# Side-chain swaps in a minibinder against a Campylobacterota DUF4276 domain-containing protein

Target, the DUF4276 domain-containing protein (possibly one domain of it): MKIGLIVEGDSDKLFFEKYFKLNFKKNIIVVSPGKKGTCRILNKQNIHKDVQGLLKRGCEKVYILVDLDTQCDNNRQFDCILELKEWYKEKIQIQKLENTLVAIVAKEIESWMLSAWENSDNKSKEDFKKKFNEKKKLTEEDLVKKFLSSKKDIQKENNKSLKYFLEKLGI

Starting binder: MLLDEIVKELRSLGLMVNGRQTADSFSYVDGDKHLFMKQISDDTVRVQLPRDFRDDAAKEVTVSTVEEAKKALRDNGFIN

All structures and outcomes here are computed predictions, not laboratory measurements.

1. What does the binder loop swap p.Phe53Tyr do? Prediction: the variant ranks about the same as the starting design, which is retained. Phe53 nestles against target Ile81, Ile104, Ala106, Lys160, Ser161 and Tyr164, whereas tyrosine keeps only Ile81, Ala106 and Lys160. Either aromatic ring appears acceptable, with no evident benefit from the hydroxyl.

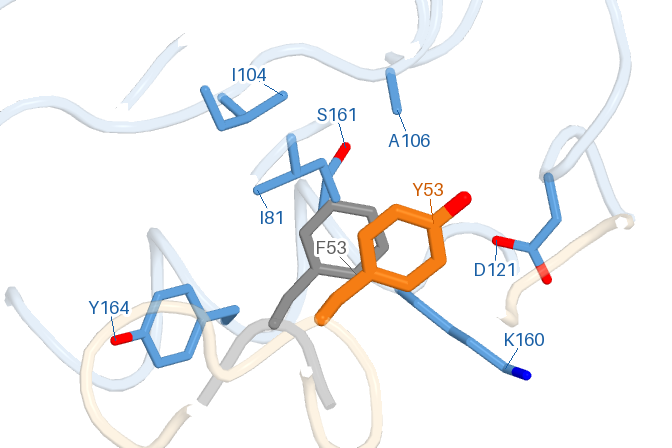
The swap p.Phe53Tyr, with the old side chain gray, the new one orange, and target residues including Ile81, Ala106 and Lys160 blue. Only one of the repeated predictions is pictured each time, with dashes for its possible hydrogen bonds; the text follows the consensus of the predictions, so the two can differ.

2. How does p.Arg20Gln, in another binder loop, fare? Prediction: the ranking is essentially unchanged, and the swap is not kept. Arg20 forms salt bridges with target Asp79 and Glu83, while neutral glutamine only grazes Asp79. These bridges seem dispensable here, perhaps because water competes for the charges.

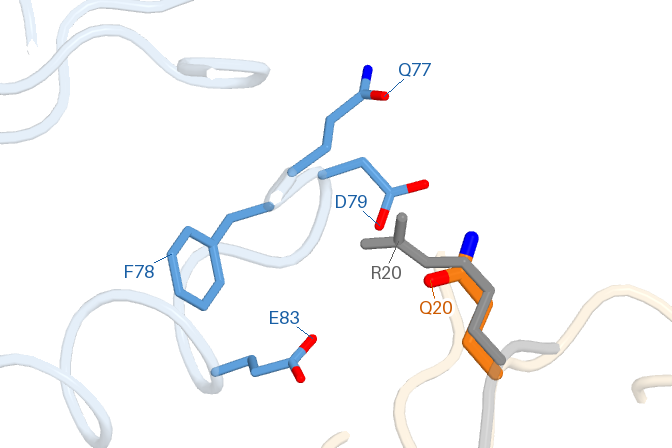
The swap p.Arg20Gln beside target Gln77, Phe78, Asp79 and Glu83.

3. What follows from p.Phe36Leu together with p.Asp56Leu? Prediction: the pair ranks worse and is dropped. On the binder's second strand, Phe36 covers Leu82, Glu83 and Glu86 of a target helix, and the smaller leucine no longer reaches Glu86. Binder loop residue 56 trades a faint contact with target Tyr164 for packing against Ile81 and Lys85. Losing either the broad ring or the negative charge could be responsible.

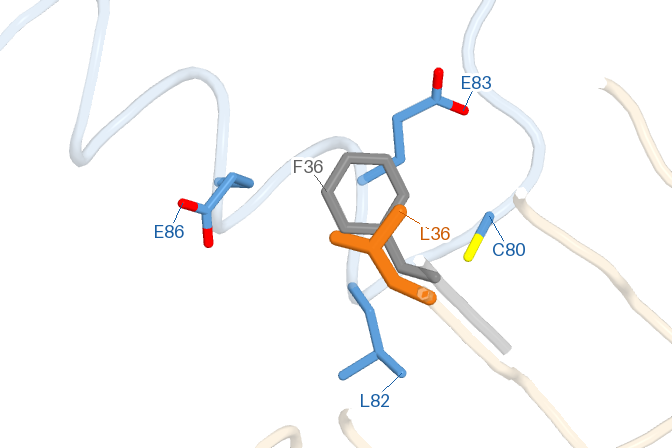
The swap p.Phe36Leu with target Cys80, Leu82, Glu83 and Glu86.

4. How does p.His34Tyr, on the binder's second strand, affect the complex? Prediction: it is expected to hurt, so histidine stays. His34 lies against target Cys80 and Ile81 and hydrogen-bonds to the Ile81 backbone. Tyrosine adds contact with target Leu82 but lacks that bond, and binder Pro50 loses touch with Ile81. Extra bulk seems a poor substitute for a well-placed polar group.

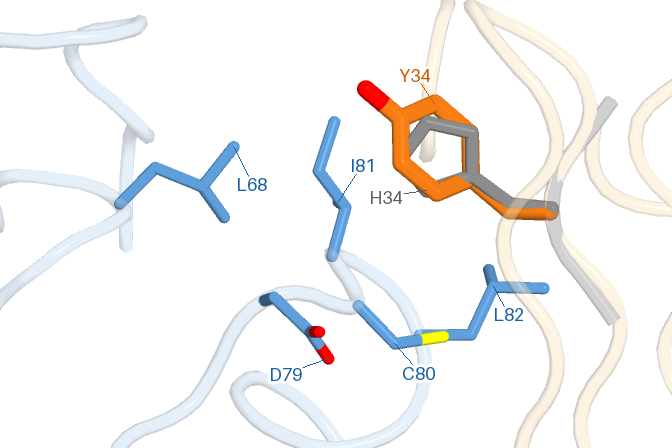
The swap p.His34Tyr near target Cys80, Ile81 and Leu82.

5. What comes of p.Asp55Glu, which lengthens a binder loop side chain? Prediction: the variant ranks better and becomes the best design so far. Asp55 hardly reaches target Tyr164. Glu55 fits against target Lys85, Ala103, Ile104 and Tyr164, forms a salt bridge with Lys168, and hydrogen-bonds to the Ile104 backbone, while its own backbone bonds to Lys85. Elsewhere, binder Asp52 gains contact with target Lys160, and binder Phe53 leaves target Ile104. The extra methylene probably brings the carboxylate within reach of partners that aspartate misses.

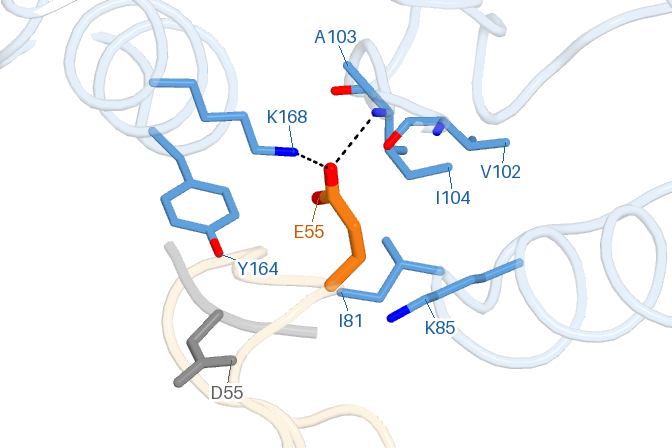
The swap p.Asp55Glu, with the old binder laid onto the new pose, among target Lys85, Ala103, Ile104, Tyr164 and Lys168.

6. What happens when p.Gly19Ala accompanies p.Phe53Tyr? Prediction: these loop swaps are predicted to stabilize the complex, and both are carried forward. Binder residue 19 has no lasting target contact in either form. The ring at binder position 53 stays against target Ile81, Ala106 and Ser161 but leaves Lys160. These contacts do not explain the gain. Alanine might stiffen its loop, but the earlier test of tyrosine alone lacked Glu55, so neither swap can take the credit.

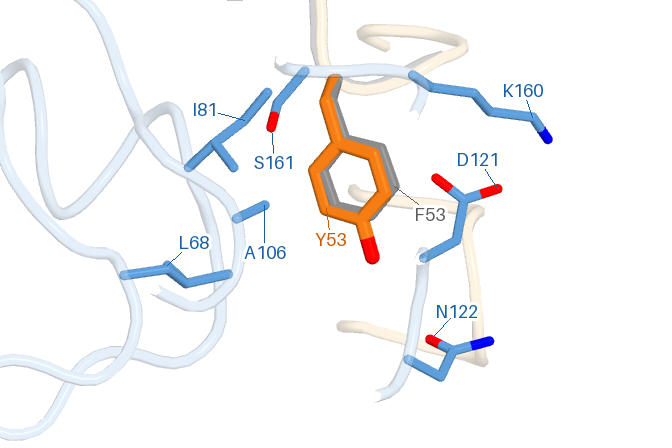
The swap p.Phe53Tyr amid target Ile81, Ala106, Lys160 and Ser161.

7. Where does p.Leu35Asp with p.Ala57Thr rank? Prediction: far worse than the best design so far, so neither is kept. Binder residue 35, on the second strand, only skims the target before and after, and loop residue 57 loses a marginal contact with target Tyr164. Binder Glu55, however, loses its hold on target Ala103 and the Ile104 backbone. Aspartate suits strands poorly and is costly to bury, so it may disturb the binder's fold, though threonine could also contribute.

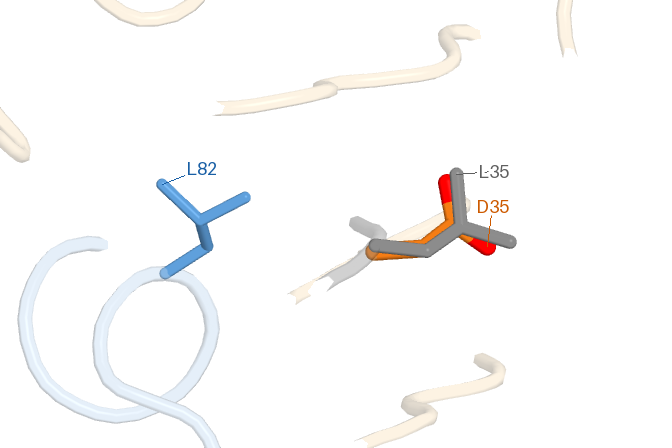
The swap p.Leu35Asp with target Leu82.

8. What is the effect of p.Gln48Lys on the binder's third strand? Prediction: it is expected to hurt greatly and is discarded. Gln48 rests on target Leu82. Lysine instead forms a salt bridge with target Glu86 but also approaches the positive Lys89. Meanwhile, binder Asp56 loses its bridge to target Lys85, and binder Glu55 its contact with target Ala103. Repulsion and these indirect losses plausibly outweigh the new bridge.

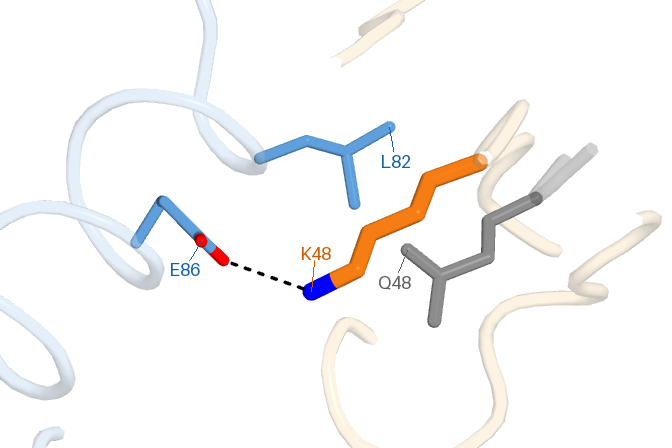
The swap p.Gln48Lys beside target Leu82 and Glu86.

9. How do p.Ser27Val and p.Pro50Ala fare together? Prediction: they rank better, giving a new best design so far. On the binder's first strand, Val27 keeps serine's contacts with target Cys80 and Glu83, without the hydrogen bond to Glu83. On the third, Ala50 meets target Ile81 and Leu82 just as proline does. Among other shifts, binder Arg20 gains a bridge to target Asp79, and binder Gln48 leaves target Leu82. Valine favors strands and proline often distorts them, so the gain may lie in a more regular sheet, through either swap or both.

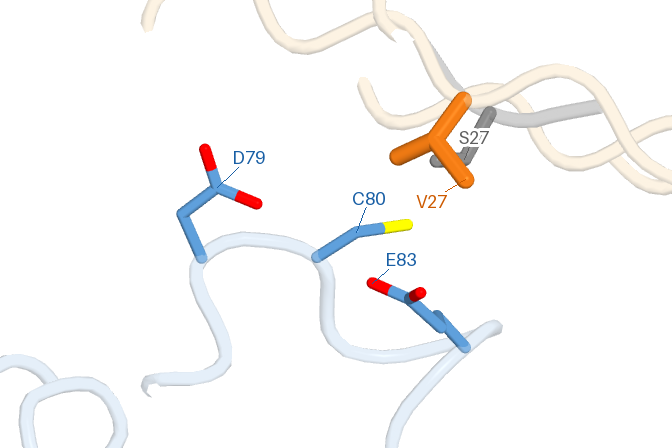
The swap p.Ser27Val near target Asp79, Cys80 and Glu83.

10. What does p.Val17Lys with p.Tyr53Phe do in the binder's loops? Prediction: the ranking holds level, and neither swap is adopted. Binder residue 17 makes no persistent target contact either way. Phenylalanine keeps tyrosine's contacts with target Ala106 and Ser161 and adds Leu68, again suggesting that the hydroxyl matters little.

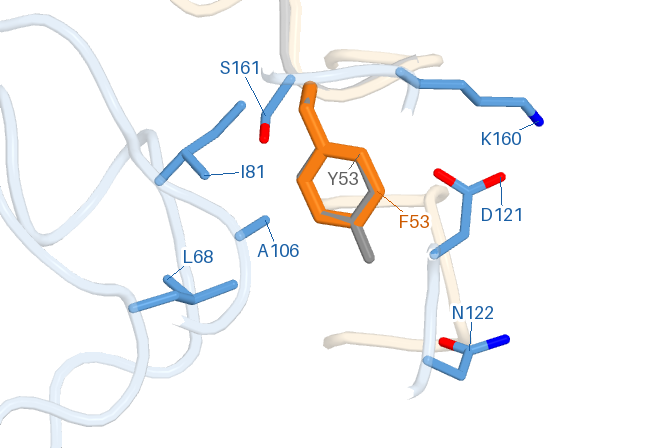
The swap p.Tyr53Phe with target Leu68, Ala106 and Ser161.

11. How does the complex respond to p.Asp56Arg? Prediction: this swap is predicted to destabilize it severely, so aspartate stays. In its binder loop, Asp56 forms salt bridges with target Lys85 and Lys168 and leans on Tyr164. Arginine finds no steady partner, and new contacts from binder Asp52 and Tyr53 to target Tyr164 do not compensate. The target lysines likely attract an acid here and repel a positive side chain.

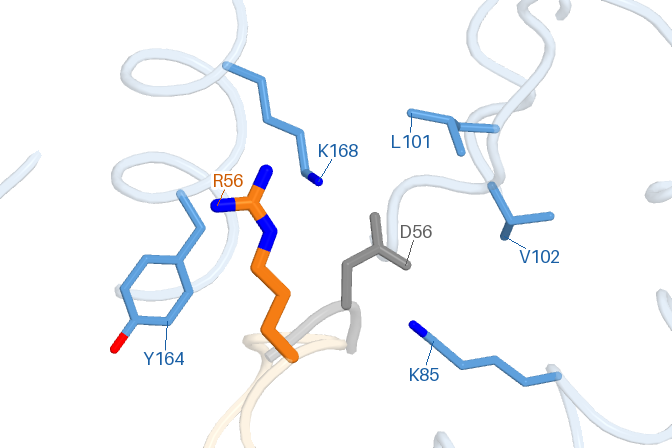
The swap p.Asp56Arg with target Lys85, Tyr164 and Lys168.

12. What results from p.Arg54Glu plus p.Asp56Leu in that same loop? Prediction: the variant ranks far worse and is set aside. Binder residue 54 still touches target Tyr164, but its salt bridge with Glu167 becomes a meeting of negative charges. Binder Leu56 makes a backbone hydrogen bond with target Tyr164 but cannot bridge to the lysines, and binder Glu55 loses its hold on target Ile104. Both swaps seem to spoil the charge pairing, in unknown proportions.

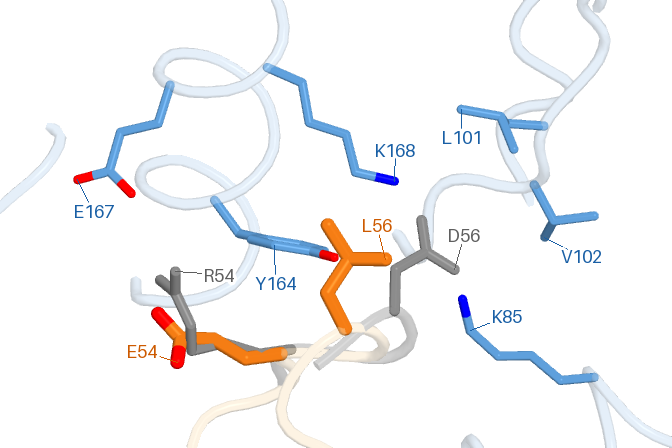
The swaps p.Asp56Leu and p.Arg54Glu near target Lys85, Tyr164, Glu167 and Lys168.

13. What do the binder loop swaps p.Arg20Tyr and p.Tyr53Ser bring? Prediction: they are expected to hurt badly, and both are dropped. Tyr20 lies against target Arg76, giving up arginine's bridges to Asp79 and Glu83. Ser53 loses the ring's contacts with target Ala106 and Ser161 and merely brushes Ile81 and Tyr164. Binder Glu55 also loses its bond to the target Ile104 backbone. Since glutamine is tolerated at position 20, the missing ring at 53 is the likelier cause, although it is not tested alone.

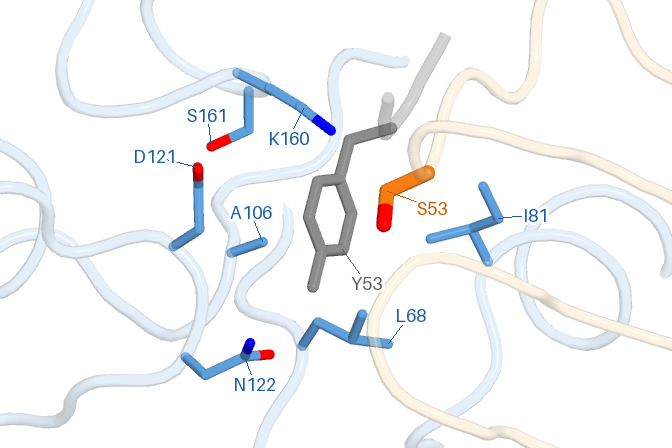
The swap p.Tyr53Ser among target Ile81, Ala106 and Ser161.

14. How does p.Gly31Tyr, in the loop between the binder's first two strands, compare? Prediction: it ranks about the same as the best design so far, and glycine stays. Gly31 has no stable target contact, whereas tyrosine meets target Asp121 and Asn122 and hydrogen-bonds to Asp121. Why this brings no gain is unclear, though replacing a flexible glycine may carry an offsetting cost.

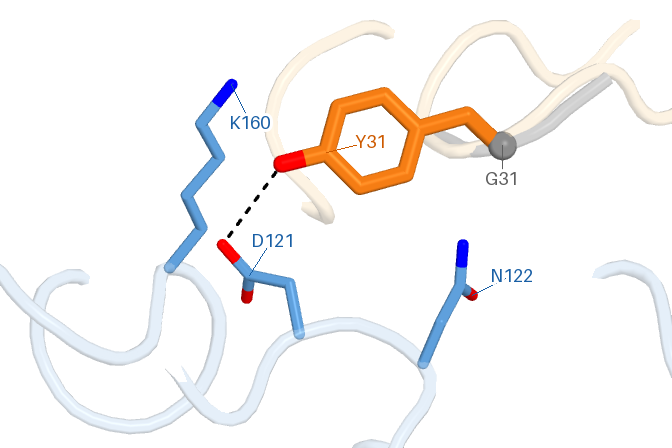
The swap p.Gly31Tyr beside target Asp121, Asn122 and Lys160.

15. What happens with p.Ala50Glu and p.Glu55Leu? Prediction: the pair ranks worse and is not kept. Binder Glu50 still touches target Ile81 and Leu82, placing a charge against nonpolar side chains. Binder Leu55 fits against target Ile81, Lys85, Val102 and Ile104, but lacks the Lys168 salt bridge and the bond to the Ile104 backbone. Binder Lys38 also loses its bridges to target Glu86 and Glu90. Either a poorly placed acid at 50 or a missing one at 55 could explain the decline.

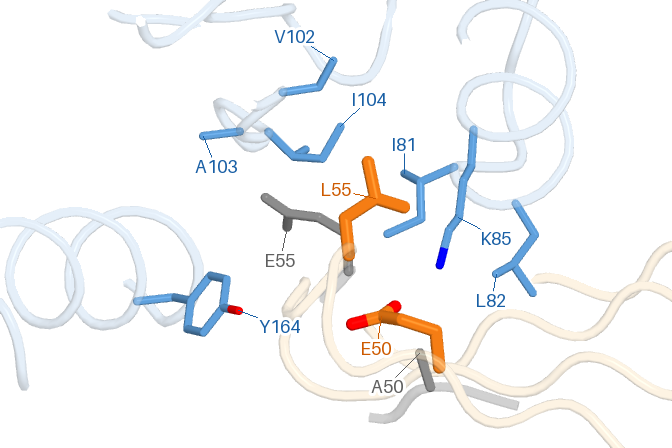
The swaps p.Glu55Leu and p.Ala50Glu with target Ile81, Leu82, Lys85 and Ile104.

The best design overall is variant 9, carrying p.Gly19Ala, p.Ser27Val, p.Pro50Ala, p.Phe53Tyr and p.Asp55Glu. It ranks far better than the start, and its interface is predicted with confidence.

Final binder: MLLDEIVKELRSLGLMVNARQTADSFVYVDGDKHLFMKQISDDTVRVQLARDYREDAAKEVTVSTVEEAKKALRDNGFIN

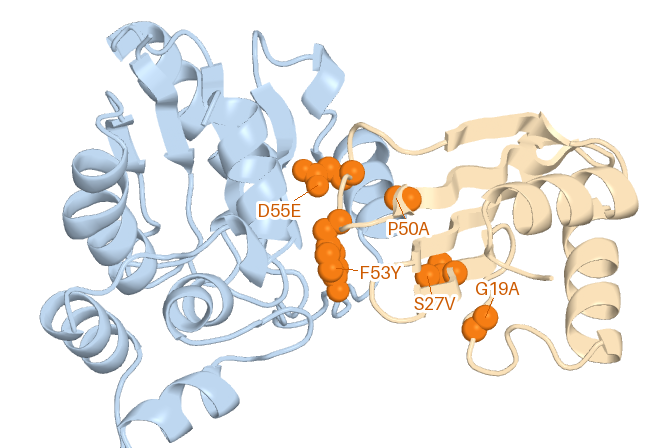
The whole final complex, with the target pale blue, the binder pale orange, and side chains that differ from the start as orange spheres.

Against this target, the predictions favor a binder sheet that covers target Cys80, Ile81, Leu82 and Glu83. The binder supplies small nonpolar side chains at 27, 29 and 50, a histidine at 34 that bonds to the target backbone, and phenylalanine at 36. Alongside, binder Lys38 and Arg46 pair with acids on the target helix. Of these positions, only 34 is tested alone, and 29, 38 and 46 are never varied.

In the binder loop that follows, the predictions favor an aromatic ring at 53, either phenylalanine or tyrosine, and arginine at 54 facing target Glu167. The clearest evidence is for glutamate at 55, which reaches the target's Ile104 backbone and Lys168, and for aspartate over arginine at 56, beside target Lys85 and Lys168.

The predictions disfavor positive charge at binder positions 48 and 56 and tyrosine at 34. Paired swaps also caution, less firmly, against acids at 35, 50 or 54, leucine at 36, 55 or 56, and serine at 53. Added contacts alone do not ensure a better ranking, so each is best weighed against nearby charges and the contacts it displaces.